The target was a STAS domain-containing protein from Nitrincola.

Target sequence: MSKVELKESTLYLSGDIVFATVVDMRDTLIELMNAQSRDAKLSVDFSGVGRVDSSALSLWLCGLRAAKNQNIQLTPLSVPPDLRSISELVGFEMTAH

Starting minibinder: SDIISEALIAALLRLADDFMEYVKKDDPGAEKEAREFIKKLRKKLESGNATRSEIKKFLKKRLKKKGIPSSLKVMIDQMIDTIDML

The predicted pose of the binder on its target:
Amino acid sequence: MSKVELKESTLYLSGDIVFATVVDMRDTLIELMNAQSRDAKLSVDFSGVGRVDSSALSLWLCGLRAAKNQNIQLTPLSVPPDLRSISELVGFEMTAH
Amino acid sequence: SDIISEALIAALLRLADDFMEYVKKDDPGAEKEAREFIKKLRKKLESGNATRSEIKKFLKKRLKKKGIPSSLKVMIDQMIDTIDML
């Protein structure tokens, strides 16, 4: 089962991030980020993620929008190769923002 | 410029392709409506002169129609997010 959990300053993503799972993950991600202090520094850890499709890039972009609204620095950790490939195909770098 | 970039077009078309694979497998009842909508969207995106504003309006207009399959709503929401961030 796909999950988003916050532990300390790290958002841990687990399970598949695909069209079937992404809406619940997005809702949880946004809720957790909105509870953070302005100017926080957060990491998003993808090490527990299984399969990805383009929904995973969309989830990351949604996280970046939430981070921008709160002036949060958002850093991706352990980005899956398939997600990195999707981001590179469209000319987008998965880096700290 | 408000003209939608090639990178953004690629991102949206990749989302559409992944969505069609999902629909064919997991929501076949929505397949015909999804295919027809994506065909219109591809035509607009590949025209060479679409703007970000025009594509967002096209997407939002579809959200307002009654009876939208929930899977199609998810794709459209993701596309709008992508336009806003890229």

All structures and binding outcomes here were predicted by computation, and none was measured.

The first variant combined Arg14→Ile, Asp18→Ser and Asp81→Trp. Binder Arg14 had rested on target Ile86, Asp18 had hydrogen-bonded to target Ser54, and Asp81 had formed salt bridges with target Arg26 and Arg65. The variant was predicted to bind more loosely than the parent sequence and was dropped. No reliable complex emerged, so the loss of polar contacts was only a possible cause.

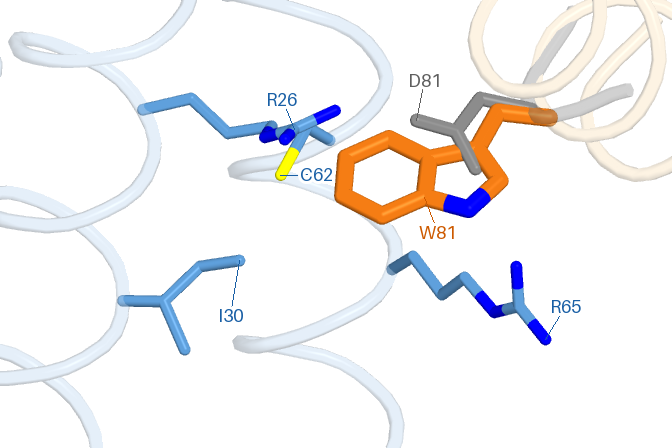
Asp81→Trp, old side chain gray and new orange, with target Arg26, Ile30, Cys62 and Arg65 in blue. Each close-up shows one of several predicted models, with close polar atoms joined by dashes; the discussion ignores those that don't recur across predictions.

Next came Asp18→Arg, Phe19→Met and Asp84→Leu, at binder positions that had touched target Ser54, Phe19 and Arg65, respectively. Predicted affinity stood far below that of the parent sequence. Arginine might have seemed a good partner for nearby target Asp53, but there was no trustworthy binding mode to inspect.

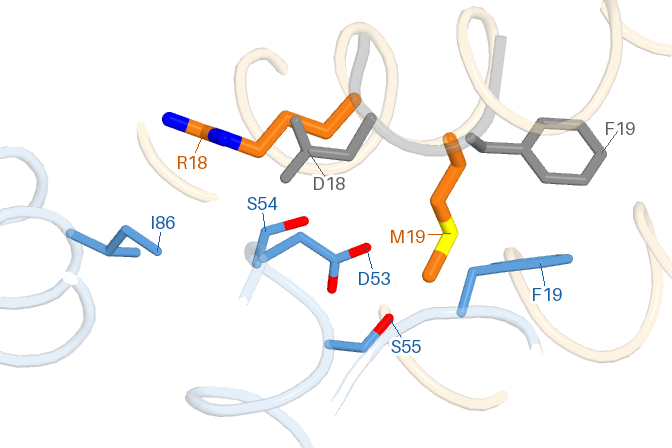
Asp18→Arg and Phe19→Met near target Phe19, Asp53 and Ser54.

Thr82→Phe replaced a small helix 4 residue that had touched only target Leu61. This binder was a far stronger predicted hit and became the parent sequence. The ring reached target Leu57 and Ser58 as well, while binder Ala7 and Leu86 picked up target Val90. Better hydrophobic burial apparently outweighed losses elsewhere, including the salt bridge from Asp84 to target Arg65.

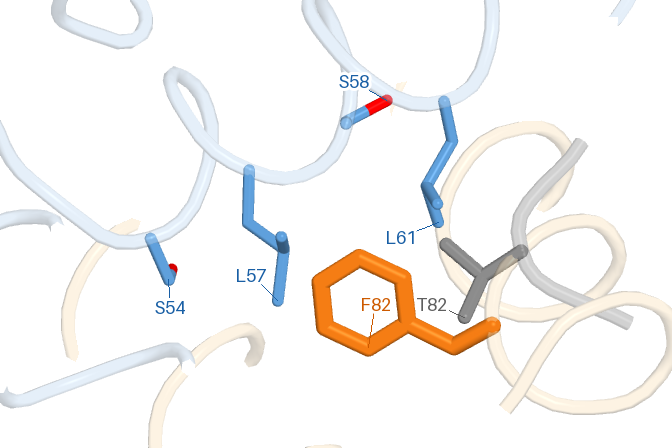
Thr82→Phe with target Ser54, Leu57, Ser58 and Leu61.

Asp18→Tyr, Gln78→Ile and Met85→Gln followed. Asp18 had bonded to the side chain and backbone of target Ser54, Gln78 had lain against target Phe19 and Ser58, and Met85 against target Leu61. Modelled binding was far looser. Ile78 and Gln85 kept those neighbours, but Tyr18 touched the serine without hydrogen bonding, probably the main cost.

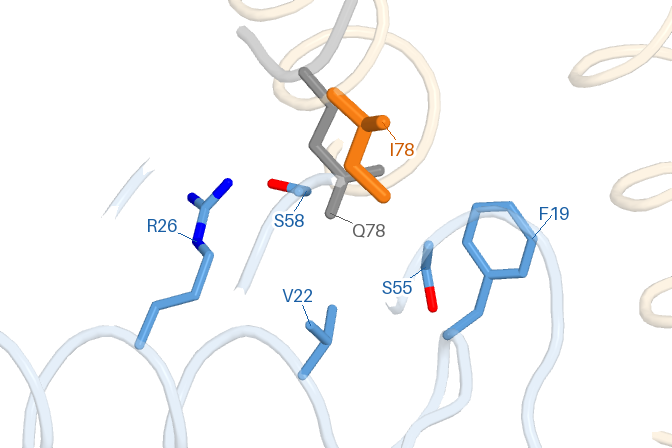
Gln78→Ile with target Phe19, Ser55 and Ser58.

Arg14→His, Leu15→Tyr and Phe82→Leu changed the residues covering target Ile86, target Phe19 and Ser54, and the target's Leu57 patch, respectively. Computed affinity fell far below that of the parent sequence. His14 only grazed target Ser54, Tyr15 kept the old partners, and Leu82 reached only target Leu61. Losing the ring's wider coverage was a likely cause, though not an isolated one.

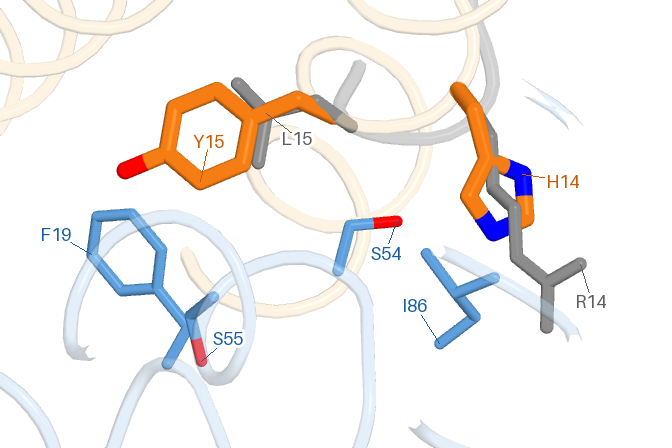
Leu15→Tyr and Arg14→His with target Phe19, Ser54 and Ile86.

Leu15→Glu alone altered the side chain lying on target Phe19 and Ser54. It gave a comparable predicted hit and was not kept. The glutamate still touched the ring and now hydrogen-bonded to the serine, perhaps offsetting the cost of bringing a charge into the interface.

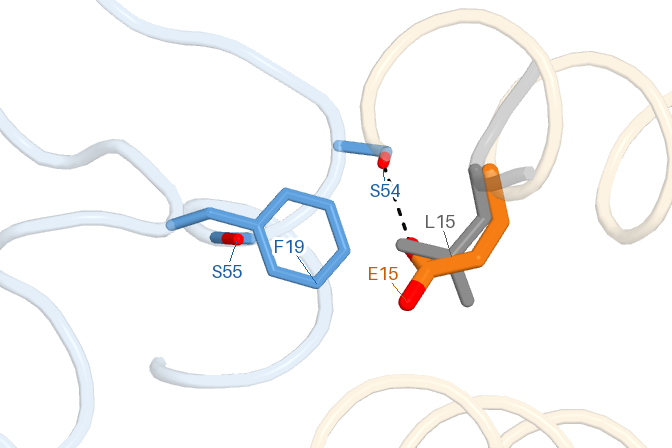
Leu15→Glu with target Phe19, Ser54 and Ser55.

Leu15→Met, Tyr22→Phe and Val74→Asn changed residues that surrounded target Phe19 and also touched target Ser54, Ala20 and Val23, respectively. The variant was predicted to bind more tightly, and all three mutations were carried forward. Met15 and Phe22 retained the same partners, while Asn74 held only target Val23. The contacts did not explain the gain.

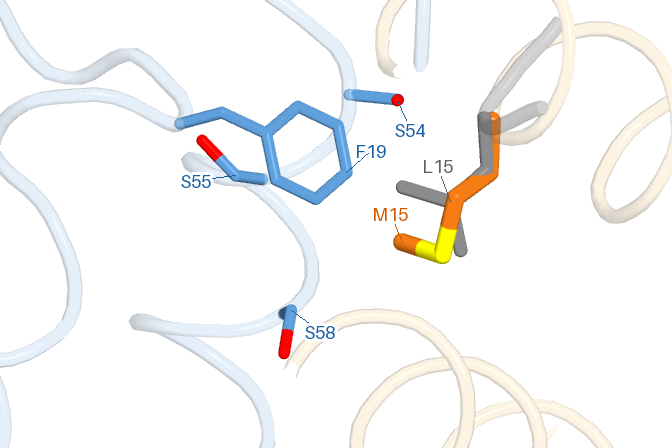
Leu15→Met with target Phe19, Ser54, Ser55 and Ser58.

The next variant carried Met15→Leu, Gln78→Met and Met85→Glu. Met15 and Gln78 had flanked target Phe19, and Met85 had leaned on target Leu61 and Arg65. Predicted affinity stood level with that of the parent sequence, which was retained. Leu15 and Met78 added target Ser55, and Glu85 formed a salt bridge with target Arg65, possibly too exposed to water to contribute much.

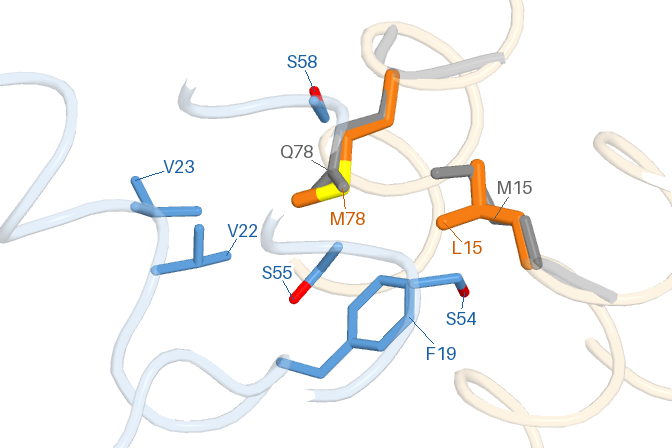
Gln78→Met and Met15→Leu with target Phe19, Ser54, Ser55 and Ser58.

Gln78→Met was then tried alone, where glutamine had touched target Phe19 and Ser58. This was a comparable hit in the prediction and was set aside. Methionine met the same residues, suggesting that the amide was dispensable in this background.

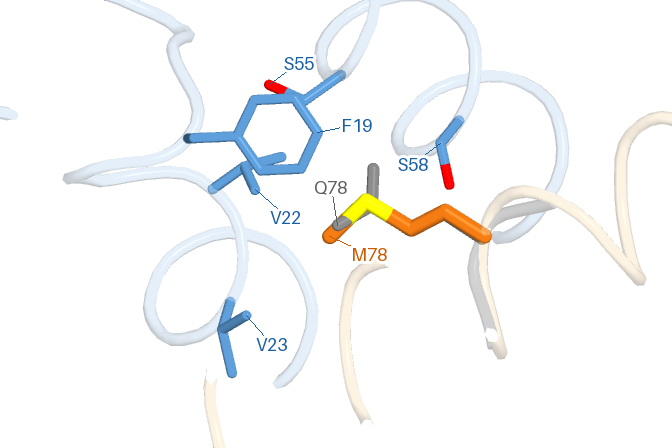
Gln78→Met with target Phe19, Val22, Val23, Ser55 and Ser58.

Met15→Leu and Gln78→Met, both beside target Phe19, returned with Phe82→Trp, whose old ring had covered target Leu57, Ser58 and Leu61. The variant was expected to bind much like the parent sequence and was not adopted. Trp82 kept both leucines, reached target Ser54 and hydrogen-bonded to target Ser58, so the site seemed to accept a larger aromatic.

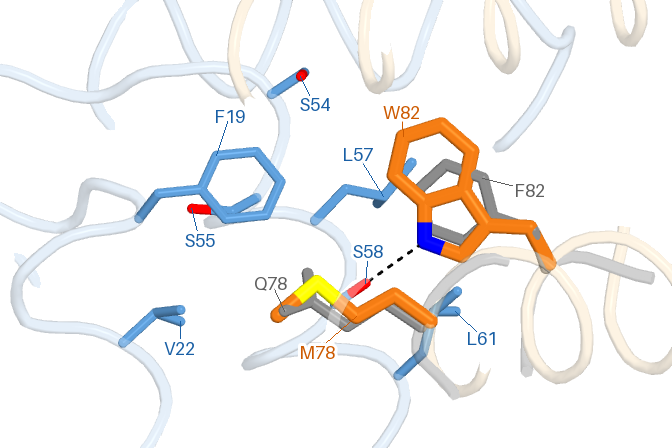
Phe82→Trp and Gln78→Met with target Phe19, Leu57, Ser58 and Leu61.

Phe19→Tyr, Asn74→Ile and Leu86→Asp came next. Binder Phe19 had met target Phe19, Asn74 had met target Val23, and the terminal Leu86 had nestled among target Leu61, Val90 and Phe92. Modelled affinity stood far below that of the parent sequence. Tyr19 and Ile74 stayed engaged, but Asp86 made no lasting contact, most likely because a carboxylate suited that greasy patch poorly.

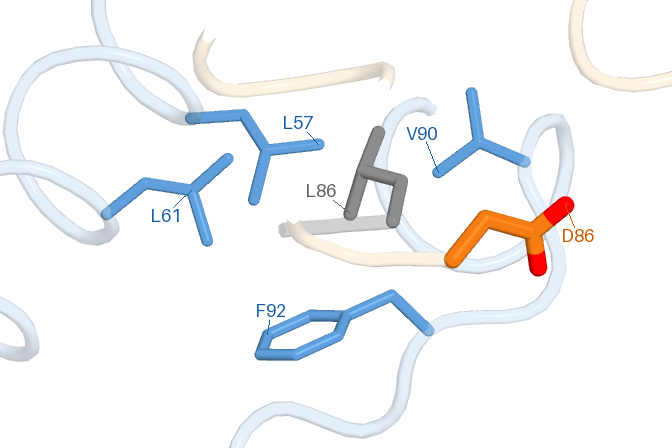
Leu86→Asp with target Leu57, Leu61, Val90 and Phe92.

Phe19→Thr removed the binder ring that had touched target Phe19. The result was a comparable predicted hit, and the parent sequence stayed. Threonine maintained the contact while neighbouring interactions rearranged, implying that this position did not need an aromatic.

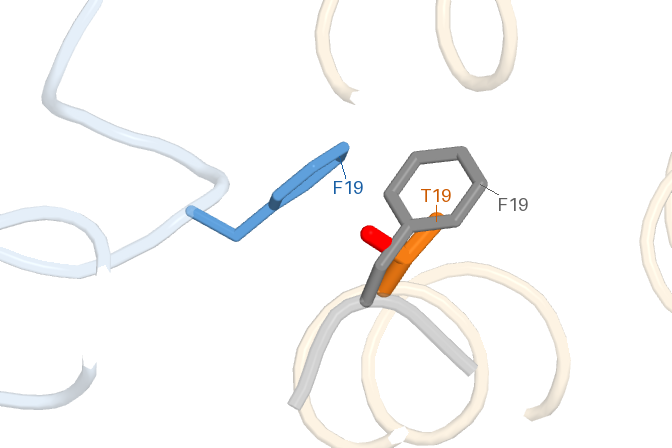
Binder Phe19→Thr beside target Phe19.

Glu36→Lys reversed a charge on binder helix 2 that had made no persistent target contact. Predicted binding was essentially unchanged, and the mutation was left out. The lysine likewise found no partner, presumably being too distant to matter.

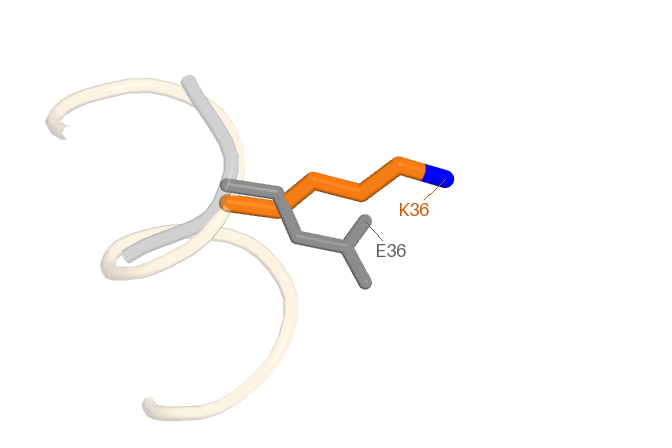
Glu36→Lys, with no target residue near enough to draw.

Ala11→Gly, Asn74→Leu and Asp81→Val were made together. Ala11 had touched target Val90, Asn74 target Val23, and Asp81 had paired with target Arg65. Computed affinity rose above that of the parent sequence, and this variant replaced it. Gly11 scarcely reached its old partner, but Leu74 spanned target Phe19, Val22 and Val23, and Val81 sat on target Leu61 and Cys62. Binder Gln78 also gained hydrogen bonds to target Ser55 and Ser58. Broader nonpolar contact along helix 4 plausibly helped, although no single mutation could be credited.

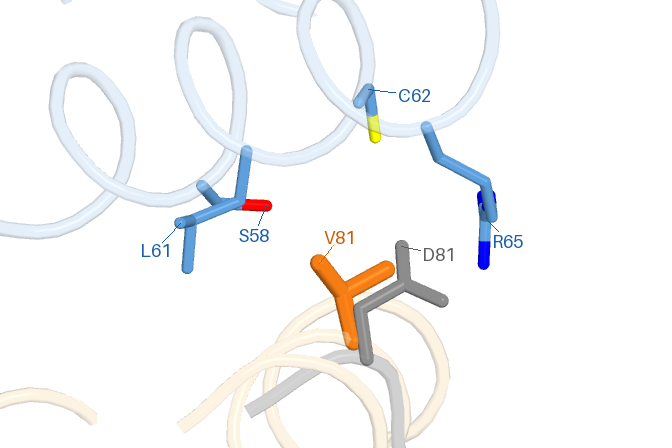
Asp81→Val with target Ser58, Leu61, Cys62 and Arg65.

Met75→Ser shortened another neighbour of target Phe19. The binder was a comparable predicted hit and was not taken forward. Serine still touched the ring, so the rest of the methionine probably added little.

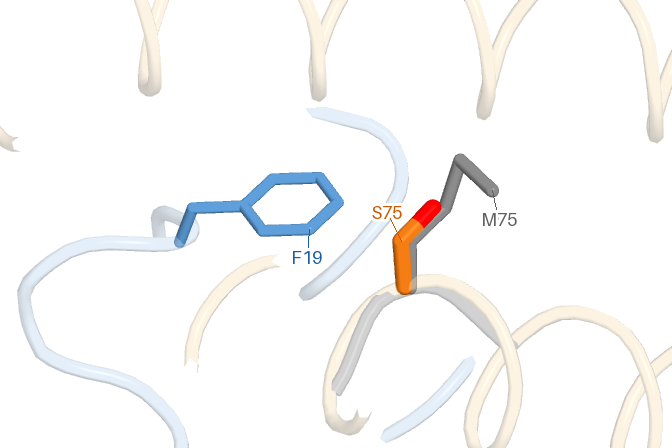
Met75→Ser beside target Phe19.

Asp18→Ala, Phe22→Leu and Phe82→Trp altered the partners of target Ser54, target Phe19 and Ala20, and the target's Leu57 patch, respectively. The variant was predicted to bind far more loosely. The binder shifted on the target: Ala18 only brushed Ser54, Leu22 traded Ala20 for Ser55, and Trp82 lay on Leu61 and Phe92. Since tryptophan had been tolerated earlier, the lost Asp18 hydrogen bonds or the smaller residue 22 seemed likelier causes.

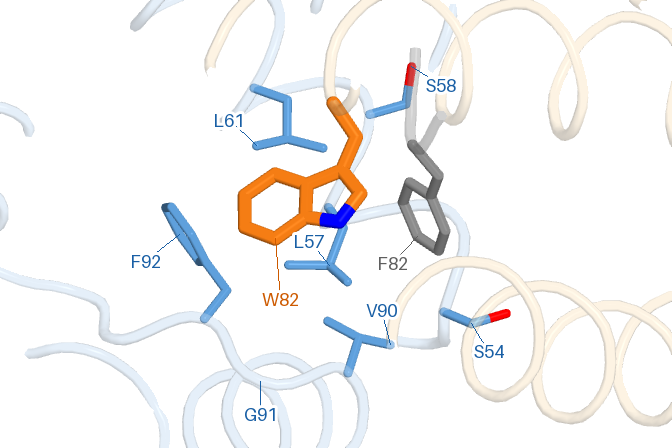
Phe82→Trp with target Leu57, Ser58, Leu61 and Phe92.

Phe19→Tyr, Phe22→Leu and Leu74→Phe all changed binder residues that had touched target Phe19. Predicted affinity stood below that of the parent sequence. Each position kept its partners and Phe74 added target Arg26, but Met15 lost target Ser54 and Gln78 lost its hydrogen bond to target Ser55. The reshaped cluster may have seated its neighbours less well.

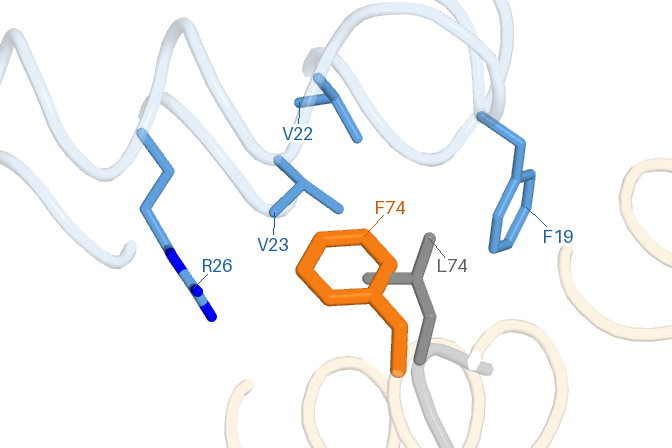
Leu74→Phe with target Phe19, Val22, Val23 and Arg26.

The best design therefore carried Ala11→Gly, Leu15→Met, Tyr22→Phe, Val74→Leu, Asp81→Val and Thr82→Phe. It had a confidently modelled interface and was predicted to bind far more tightly than the starting minibinder.

Final sequence: SDIISEALIAGLLRMADDFMEFVKKDDPGAEKEAREFIKKLRKKLESGNATRSEIKKFLKKRLKKKGIPSSLKLMIDQMIVFIDML

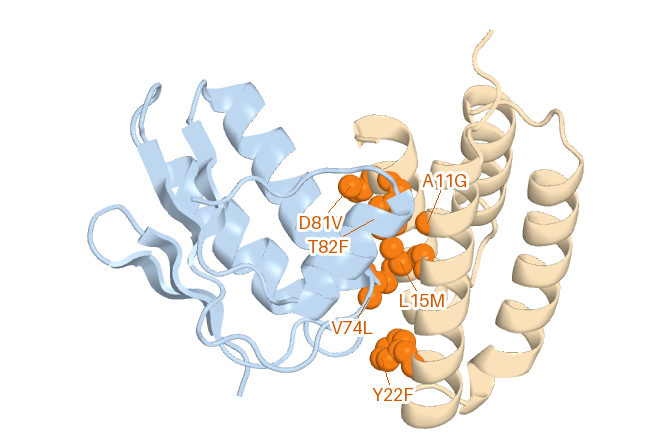
The final complex, with the target pale blue, the binder pale orange and the changed side chains as orange spheres.

Overall, the predictions favored a hydrophobic face on binder helix 4. The clearest preference was for an aromatic at position 82, against target Leu57, Ser58 and Leu61, where phenylalanine alone brought a large gain. With less certainty, because the mutations came in groups, they favored leucine at 74 on target Phe19, Val22 and Val23, valine at 81 on target Leu61 and Cys62, and the terminal Leu86 by target Val90 and Phe92.

On binder helix 1, they favored Phe22 over target Phe19 and Ala20, and Asp18 hydrogen-bonded to target Ser54 despite the like charge of target Asp53. Every variant that replaced Asp18 fared worse, though none did so alone. Binder positions 15, 19, 75 and 78 were more forgiving, and salt bridges to target Arg65 appeared optional. The changes the predictions argued against were removing Asp18, shrinking the ring at 22 or 82 to leucine, and placing an acidic residue at 86.